A surface that mixes basic side chains with hydrophobic ones poses a double problem, since a partner has to cover the nonpolar parts without leaving the nearby charges stranded. The target here, a putative redox protein from Flavobacteriales, presents such a site, with arginines and lysines set among methionine, tyrosine, isoleucine and proline, mostly on helices. All structures and effects on binding described here are computed, and none was measured.

Target sequence: MSTSVKARIGKENYRTVVVSDSHNFVIDEPISAGGKDLGPNPGELLSAALATCSTATVKMYADRKGWNVDEVTIEVDFKRNLKLDTTTFTKNIKITGDLTDEQIHKLHEISGRCPVHKMLAGNIEIKSELI

Starting binder: SRRFAKHFDSEEDYEEFRQDLKDSVEDTLKDAGDMDAEDIAFFVLMEFLMLHGIMYSRVLRKMFAEYGIPAKNVSKDNKKAVKAFLAIIKVILN

Co-folded model of the target and the binder:
């Protein structure tokens, strides 16, 4: 599995084709922002990365333990606080199934161990190079 | 043991992988709490499959093949794959 993607945009506002090893999809901006709403925007992709990593981690852990999870729902958004120069991600987590309260609390803890959560909670360095 | 070094293009690539593996295990152990060895292996494997480059996914598939685990079964939710990865960790870091 690979984390490498290539995004390409031409003169059209703001349809962007994204290609990974074995997938492709379209990103755009909403019409109110001058796009054509042909796909999710960059913020939605960032929220989706955290949400889907968190749901998958909970499900995979529970499956391995033999815990009876019916559904994991995680809603993610984020907000920038300009005064503090911080970005706060909020995860709202609902877990259903034949589970004890202790198991639900453990699964909530486990959701924070997904790689994307750990990465966003740590220090981030962005390097760029013109080629 | 250097059993798996043969799957890497260079000694340098193997040592980089080995160091990254060691760092991931140690980081996971900091908050281990009540996690057992297979839990640790599960989270380390998930990190390597999701956040590292194509080089690591390629070499991991070769290592799992030595344990009879097809590439499509190298998912972190596969109990057999997690047990194999724990064995791989022990070989590389001991």
């Amino acid at each position: 599995m690979s984390t490498s993607v290539k995004a390409r945009i031409g003169k059209e506002n703001y349809r962007t084709v994204v290609v990974s090893d074995s997938h492709n999809f379209v990103i755009d901006e909403p019409i109110s922002a001058g796009g054509k709403d042909l796909g999710p925007n960059p913020g939605e992709l960032l929220s989706a990365a955290l949400a889907t990593c968190s749901t998958a981690t909970v499900k995979m852990y529970a499956d391995r333990k033999g815990w009876n999870v019916d559904e994991v729902t995680i809603e993610v958004d984020f907000k920038r606080n300009l005064k503090l120069d911080t970005t706060t991600f909020t995860k709202n987590i609902k877990i259903t199934g034949d589970l004890t309260d202790e198991q639900i609390h453990k699964l909530h803890e486990i959701s924070g161990r997904c790689p994307v959560h750990k990465m966003l909670a740590g220090n981030i360095e962005i390097k760029s190079e013109l080629i | 043991s250097r059993r798996f070094a043969k799957h890497f293009d260079s000694e340098e690539d193997y040592e980089e992988f080995r160091q990254d593996l060691k760092d991931s295990v140690e980081d996971t152990l900091k908050d281990a709490g009540d996690m057992d060895a297979e839990d640790i292996a599960f989270f380390v494997l998930m990190e390597f499959l999701m956040l590292h480059g194509i080089m690591y996914s390629r070499v991991l598939r070769k290592m799992f093949a030595e344990y009879g685990i097809p590439a499509k079964n190298v998912s972190k939710d596969n109990k057999k794959a997690v047990k194999a990865f724990l064995a791989i960790i022990k070989v590389i870091l001991n």

The binder's second helix lays F42, F43, M46, M50 and L51 across a patch that includes target M60, Y61, I110 and P115. Its acidic residues pair with target R64, K65, K106 and K118. Each step alters the current lead, the best design so far, and its swaps are carried forward only if the variant scores above that lead.

The first step, E38Y in the second helix, is predicted to diminish binding. The glutamate forms a salt bridge with target R64, which a neutral tyrosine cannot do. That may explain the loss, but the variant cannot be placed reliably on the target, so its contacts are unknown.

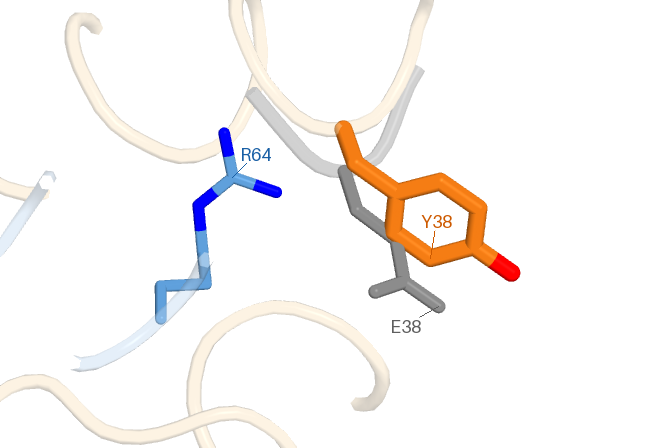
The E38Y swap beside target R64, with the old side chain in gray, the new one in orange and the target in blue. Dashes in these pictures mark polar contacts in a single prediction; the text follows the consensus of the predictions, so the two can differ.

S1G, at the binder's N-terminus, leaves predicted affinity about the same. Neither serine nor glycine makes a lasting contact with the target. Binder M50 loses touch with target C53, at no evident cost.

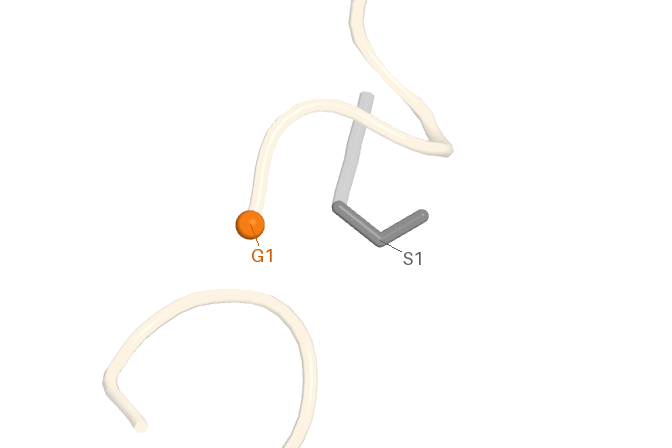
The S1G swap, with no target residue near enough to draw.

Two loop swaps together, D34Q and K76F, score level with the current lead. Glutamine gives up the aspartate's salt bridge to target K106, while phenylalanine rests against target M60 as the lysine does. Binder M50 and D77 also part from target C53 and M60, respectively. The swaps may each matter little, or their effects may cancel.

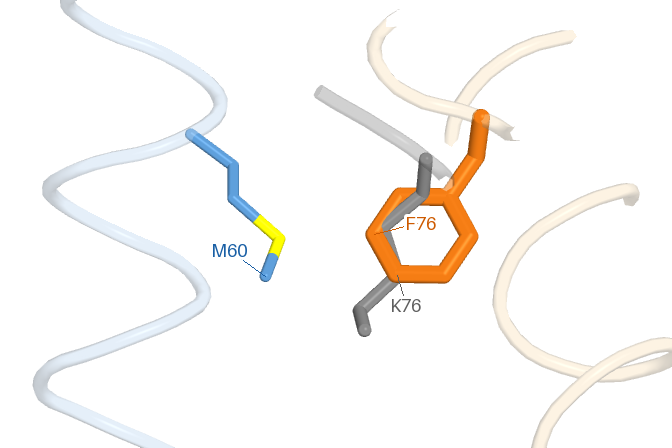
The K76F swap next to target M60.

H52G, at the end of the second helix, is predicted to boost binding and gives a new lead. Histidine only grazes target M1, and glycine only grazes M1, S2 and T3. The clearer change lies nearby, where binder D20 and E47 close against target M1 and D20 hydrogen-bonds to its backbone. Removing the ring plausibly makes room for the target's N-terminus to settle against the binder.

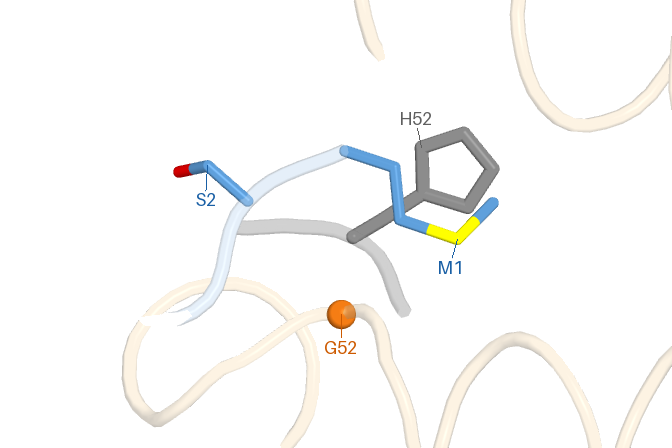
The H52G swap with target M1 and S2.

Combining D20L in the first helix with V82Q in the fourth brings a predicted loss. Leucine still touches target M1, but its side chain cannot make the aspartate's hydrogen bond to that residue's backbone. Glutamine lies against target R64 as valine does, and binder M46 loses contact with target P115. The missing hydrogen bond is a reasonable suspect, although neither swap is tested alone.

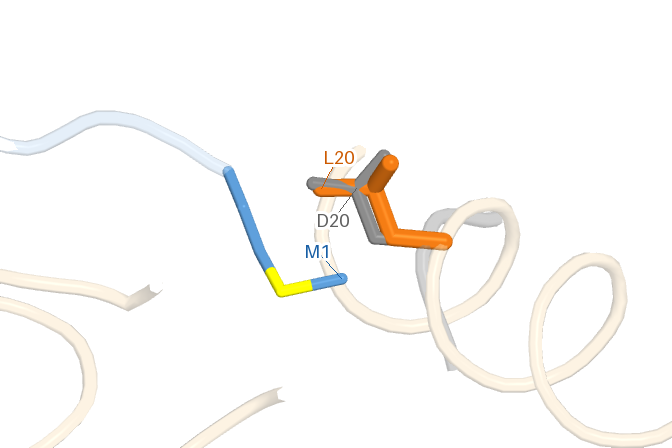
The D20L swap beside target M1.

With D77G, in the loop before the fourth helix, predicted affinity increases, and the swap is kept. In the current lead the aspartate has no persistent partner on the target. Glycine merely brushes target R64, and binder K79 eases away from that arginine. These contacts do not explain the gain, though glycine may allow the loop a more comfortable conformation.

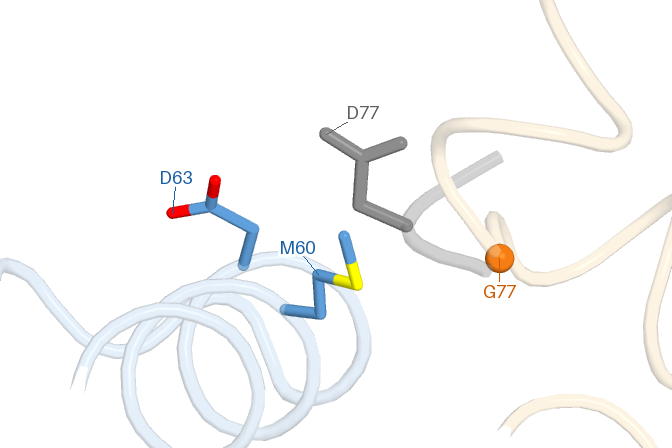
The D77G swap with target M60 and D63.

K79T, in the fourth helix, makes no appreciable difference to predicted binding. Lysine and threonine both make only glancing contact with target R64, which suggests that little depends on this side chain's length or charge.

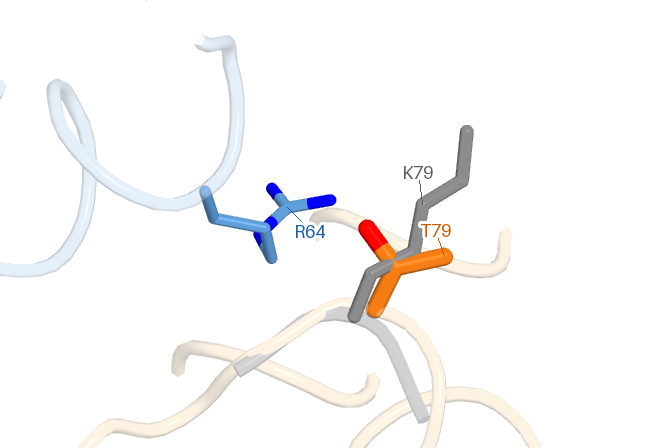
The K79T swap near target R64.

The variant with M35D, in the loop between the first two helices, is expected to be a stronger binder and becomes the current lead. Methionine hardly reaches target R113, whereas aspartate forms a salt bridge with it. Binder D31 meanwhile trades a backbone hydrogen bond with R113 for a salt bridge with target K118. Better charge pairing along this basic edge is the likely source of the gain.

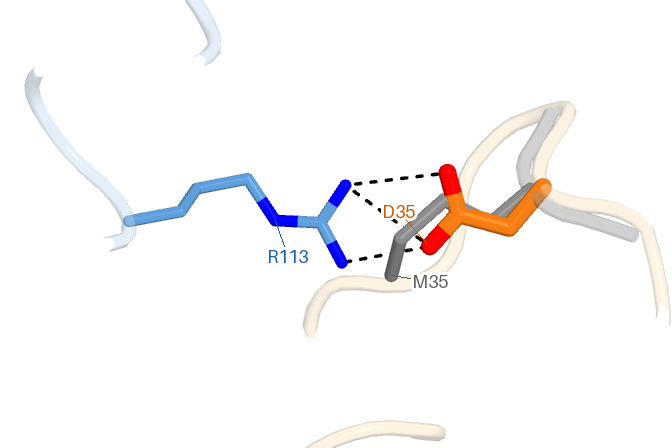
The M35D swap beside target R113.

D39M in the second helix and Y56D in the third together score below the current lead. Methionine lies against target Y61 but forfeits the aspartate's salt bridges to target R64 and K65, while position 56 touches target M1 either way. Binder F43 loses its contact with Y61. New contacts, from binder E38 to target R64 and from binder M50 to target C53 and A56, apparently fail to compensate. This step cannot divide the cost between the swaps.

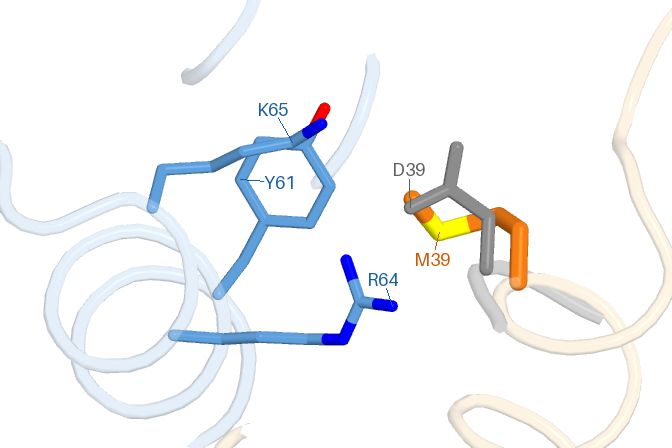
The D39M swap among target Y61, R64 and K65.

M46E and L51Y, both in the second helix, produce a large predicted loss. M46 rests on target M60, whereas glutamate sits against target T57 and P115, hydrogen-bonding to T57. L51 touches target M1 and P115 and makes backbone hydrogen bonds with S2 and T3. Tyrosine keeps only P115, adding a hydrogen bond to its backbone. Binder D20 also lets go of target M1, and the surrounding salt bridges rearrange. A charge on a largely nonpolar patch and a bulky ring that unseats the target's N-terminus could both contribute.

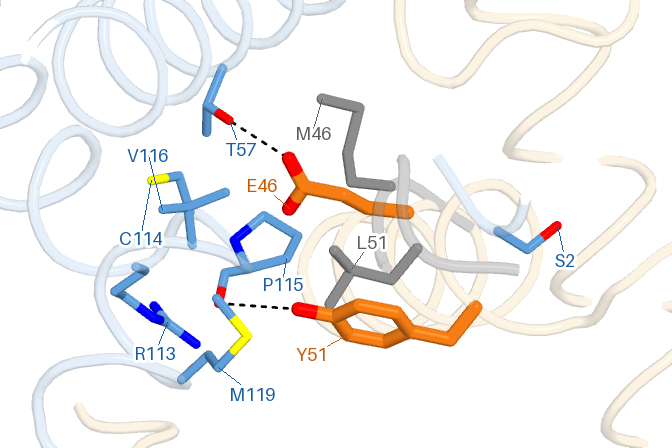
The L51Y and M46E swaps with target S2, T57, R113, C114, P115, V116 and M119.

Predicted affinity decreases with the loop swap D35Q. Glutamine still reaches target R113, but through a hydrogen bond in place of the salt bridge. Since no other contact changes, the comparison suggests that the negative charge itself is valuable here.

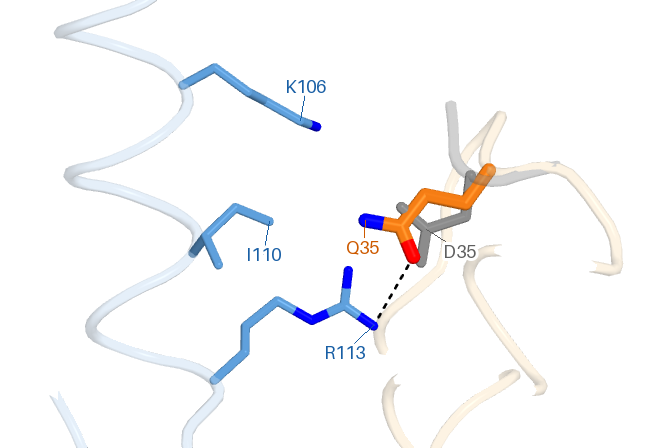
The D35Q swap with target K106, I110 and R113.

A32R, in the loop after the first helix, and F42L, in the second helix, are together predicted to diminish binding. Position 32 only skims target R113 as either residue, though arginine brings a like charge near it. Leucine retains the phenylalanine's contacts with target M60 and Y61 but not with R64, which gains salt bridges to binder D36 and E38. Charge repulsion, the loss of the broad aromatic face, or both may be responsible.

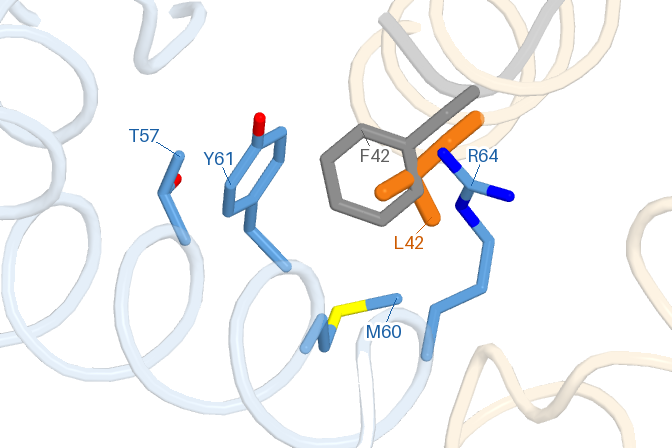
The F42L swap with target T57, M60, Y61 and R64.

F43Q, in the second helix, scores far below the current lead. Phenylalanine nestles among target Y61, I110 and R113, while glutamine touches only R113. Binder D35 gains a salt bridge to target K106, and binder D31 loses its own to target K118. So large a drop from one swap suggests that the ring is a hydrophobic anchor for which a polar amide is a poor substitute.

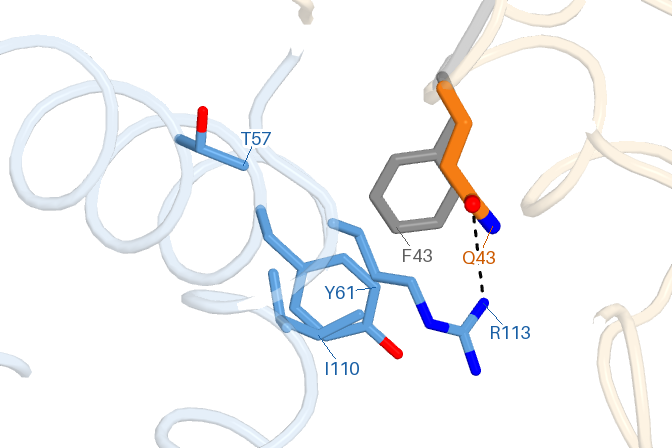
The F43Q swap among target T57, Y61, I110 and R113.

The variant carrying D27E in the first helix and D35A in the following loop is expected to be a weaker binder. Glutamate preserves the charge, yet the salt bridge to target K118 dwindles to a faint contact. Alanine loses target R113 altogether, and binder D31 switches from K118 back to its backbone hydrogen bond with R113. Weaker charge pairing probably accounts for the result, with each swap's share unresolved.

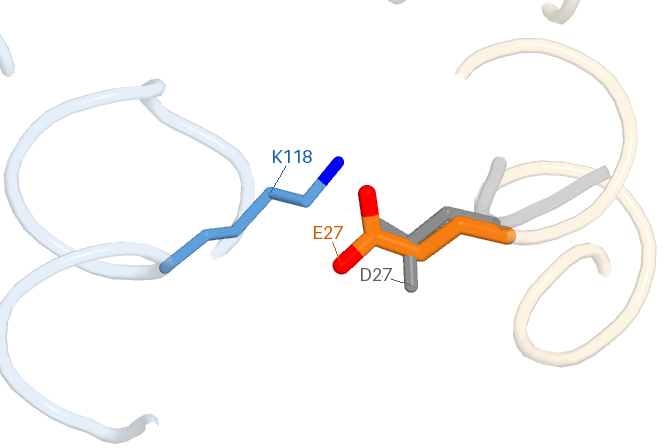
The D27E swap beside target K118.

With F48M, in the second helix, predicted affinity holds steady. Both side chains lie against target M1, so a flexible hydrophobic group seems to serve about as well as a ring. The current lead retains phenylalanine.

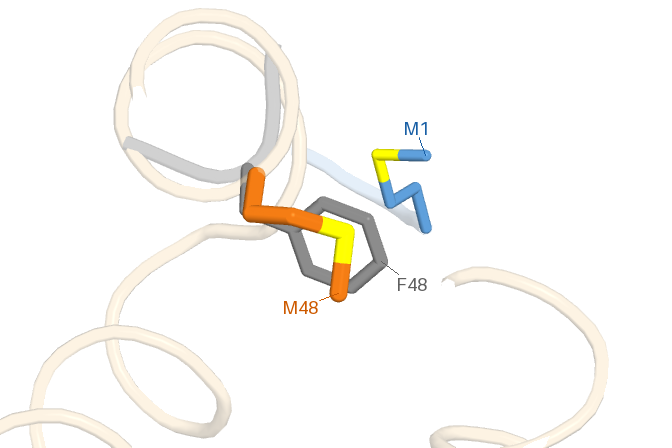
The F48M swap next to target M1.

L51G, near the end of the same helix, gives a predicted loss. Glycine maintains neither the leucine's contacts with target M1 and P115 nor its backbone hydrogen bonds with S2 and T3. Binder D20 separates from target M1, and binder D31 from target K118. The leucine side chain appears to hold the two chains where their backbones can pair.

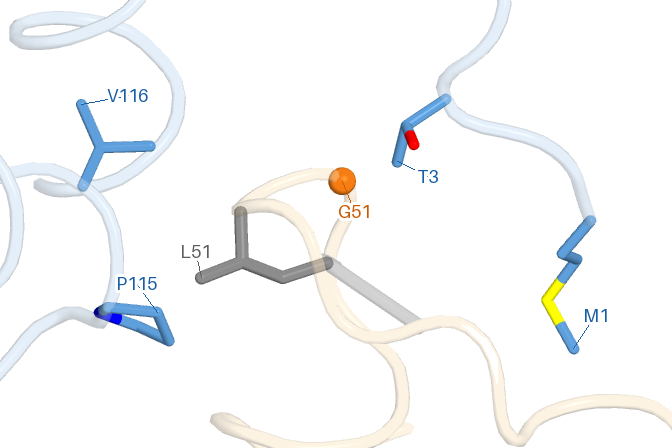
The L51G swap with target M1, T3, P115 and V116.

N73D and K76P, in the loop before the fourth helix, score above the current lead, and both are carried forward. Position 73 has no stable contact before or after. Proline settles against target M60, which the lysine in the current lead scarcely reaches. Binder G77 gains a backbone-to-backbone hydrogen bond with target R64, binder E38 forms a salt bridge with that arginine, and binder M46 meets target P115. Proline may stiffen the loop in a suitable shape, but the gain belongs to the pair.

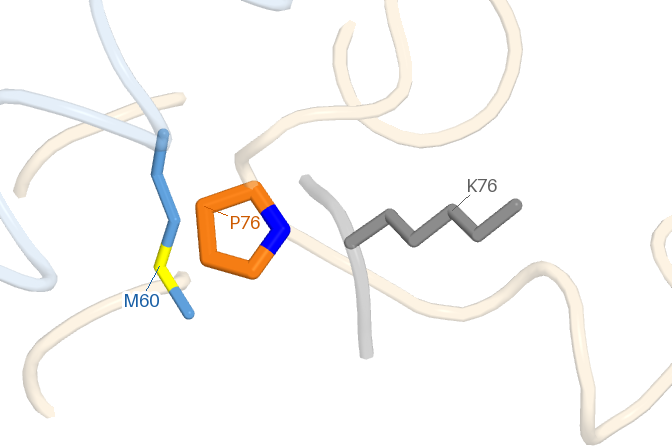
The K76P swap beside target M60, with the old binder superimposed on the new pose.

S57R, in the third helix, brings neither a predicted gain nor a loss and is not kept. Serine has no regular partner in the current lead, while arginine forms a salt bridge with target D21. The cost of ordering and partly desolvating a long side chain may offset that attraction.

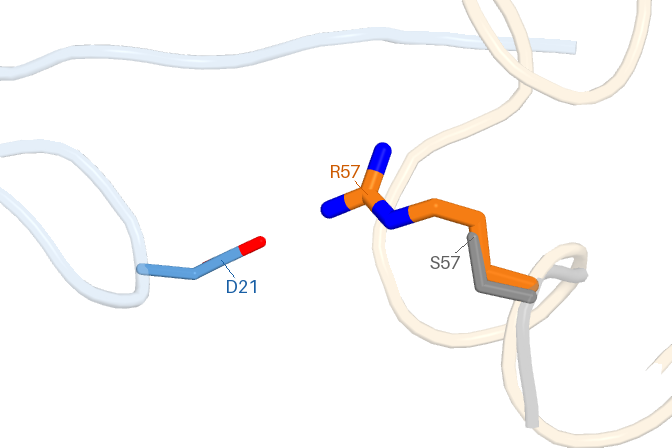
The S57R swap near target D21.

D39L, in the second helix, is predicted to diminish binding. Leucine exchanges the salt bridges to target R64 and K65 for contact with target Y61, and binder K79 withdraws from R64. Methionine makes the same exchange at position 39, but here the swap stands alone, strengthening the inference that nonpolar contact cannot replace this carboxylate.

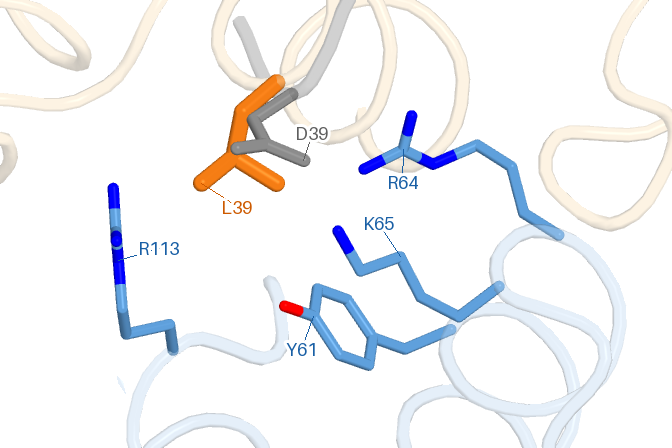
The D39L swap among target Y61, R64, K65 and R113.

The best design overall carries H52G, D77G, M35D, N73D and K76P. It scores far above the starting binder, and its interface is modelled with confidence.

Final binder: SRRFAKHFDSEEDYEEFRQDLKDSVEDTLKDAGDDDAEDIAFFVLMEFLMLGGIMYSRVLRKMFAEYGIPAKDVSPGNKKAVKAFLAIIKVILN

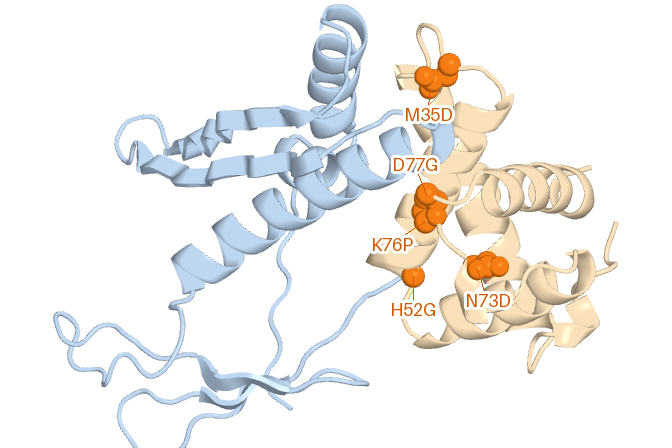
The whole final complex, with the target in pale blue, the binder in pale orange and the side chains that differ from the start as orange spheres.

The predictions favor a hydrophobic helix face bordered by acids. Binder position 43 wants a large nonpolar side chain such as phenylalanine against target I110 and R113, and position 51 is well served by leucine against target M1, P115 and M119. Binder F42 and M46 are also worth preserving, though that evidence comes from paired swaps. At the border, aspartate is preferred at binder position 35, facing target R113, and at 39, facing target R64 and K65. Support is less direct for binder D27 and D31 at target K118, and for binder D20 at the backbone of target M1.

The modelled fit also benefits from glycine at binder position 52, beside the target's N-terminus, and from a binder loop bearing D73, P76 and G77 that passes target M60 and R64. The changes to avoid are those that make the central hydrophobic residues polar, strip away the leucine at 51, or neutralize the aspartates at 35 and 39.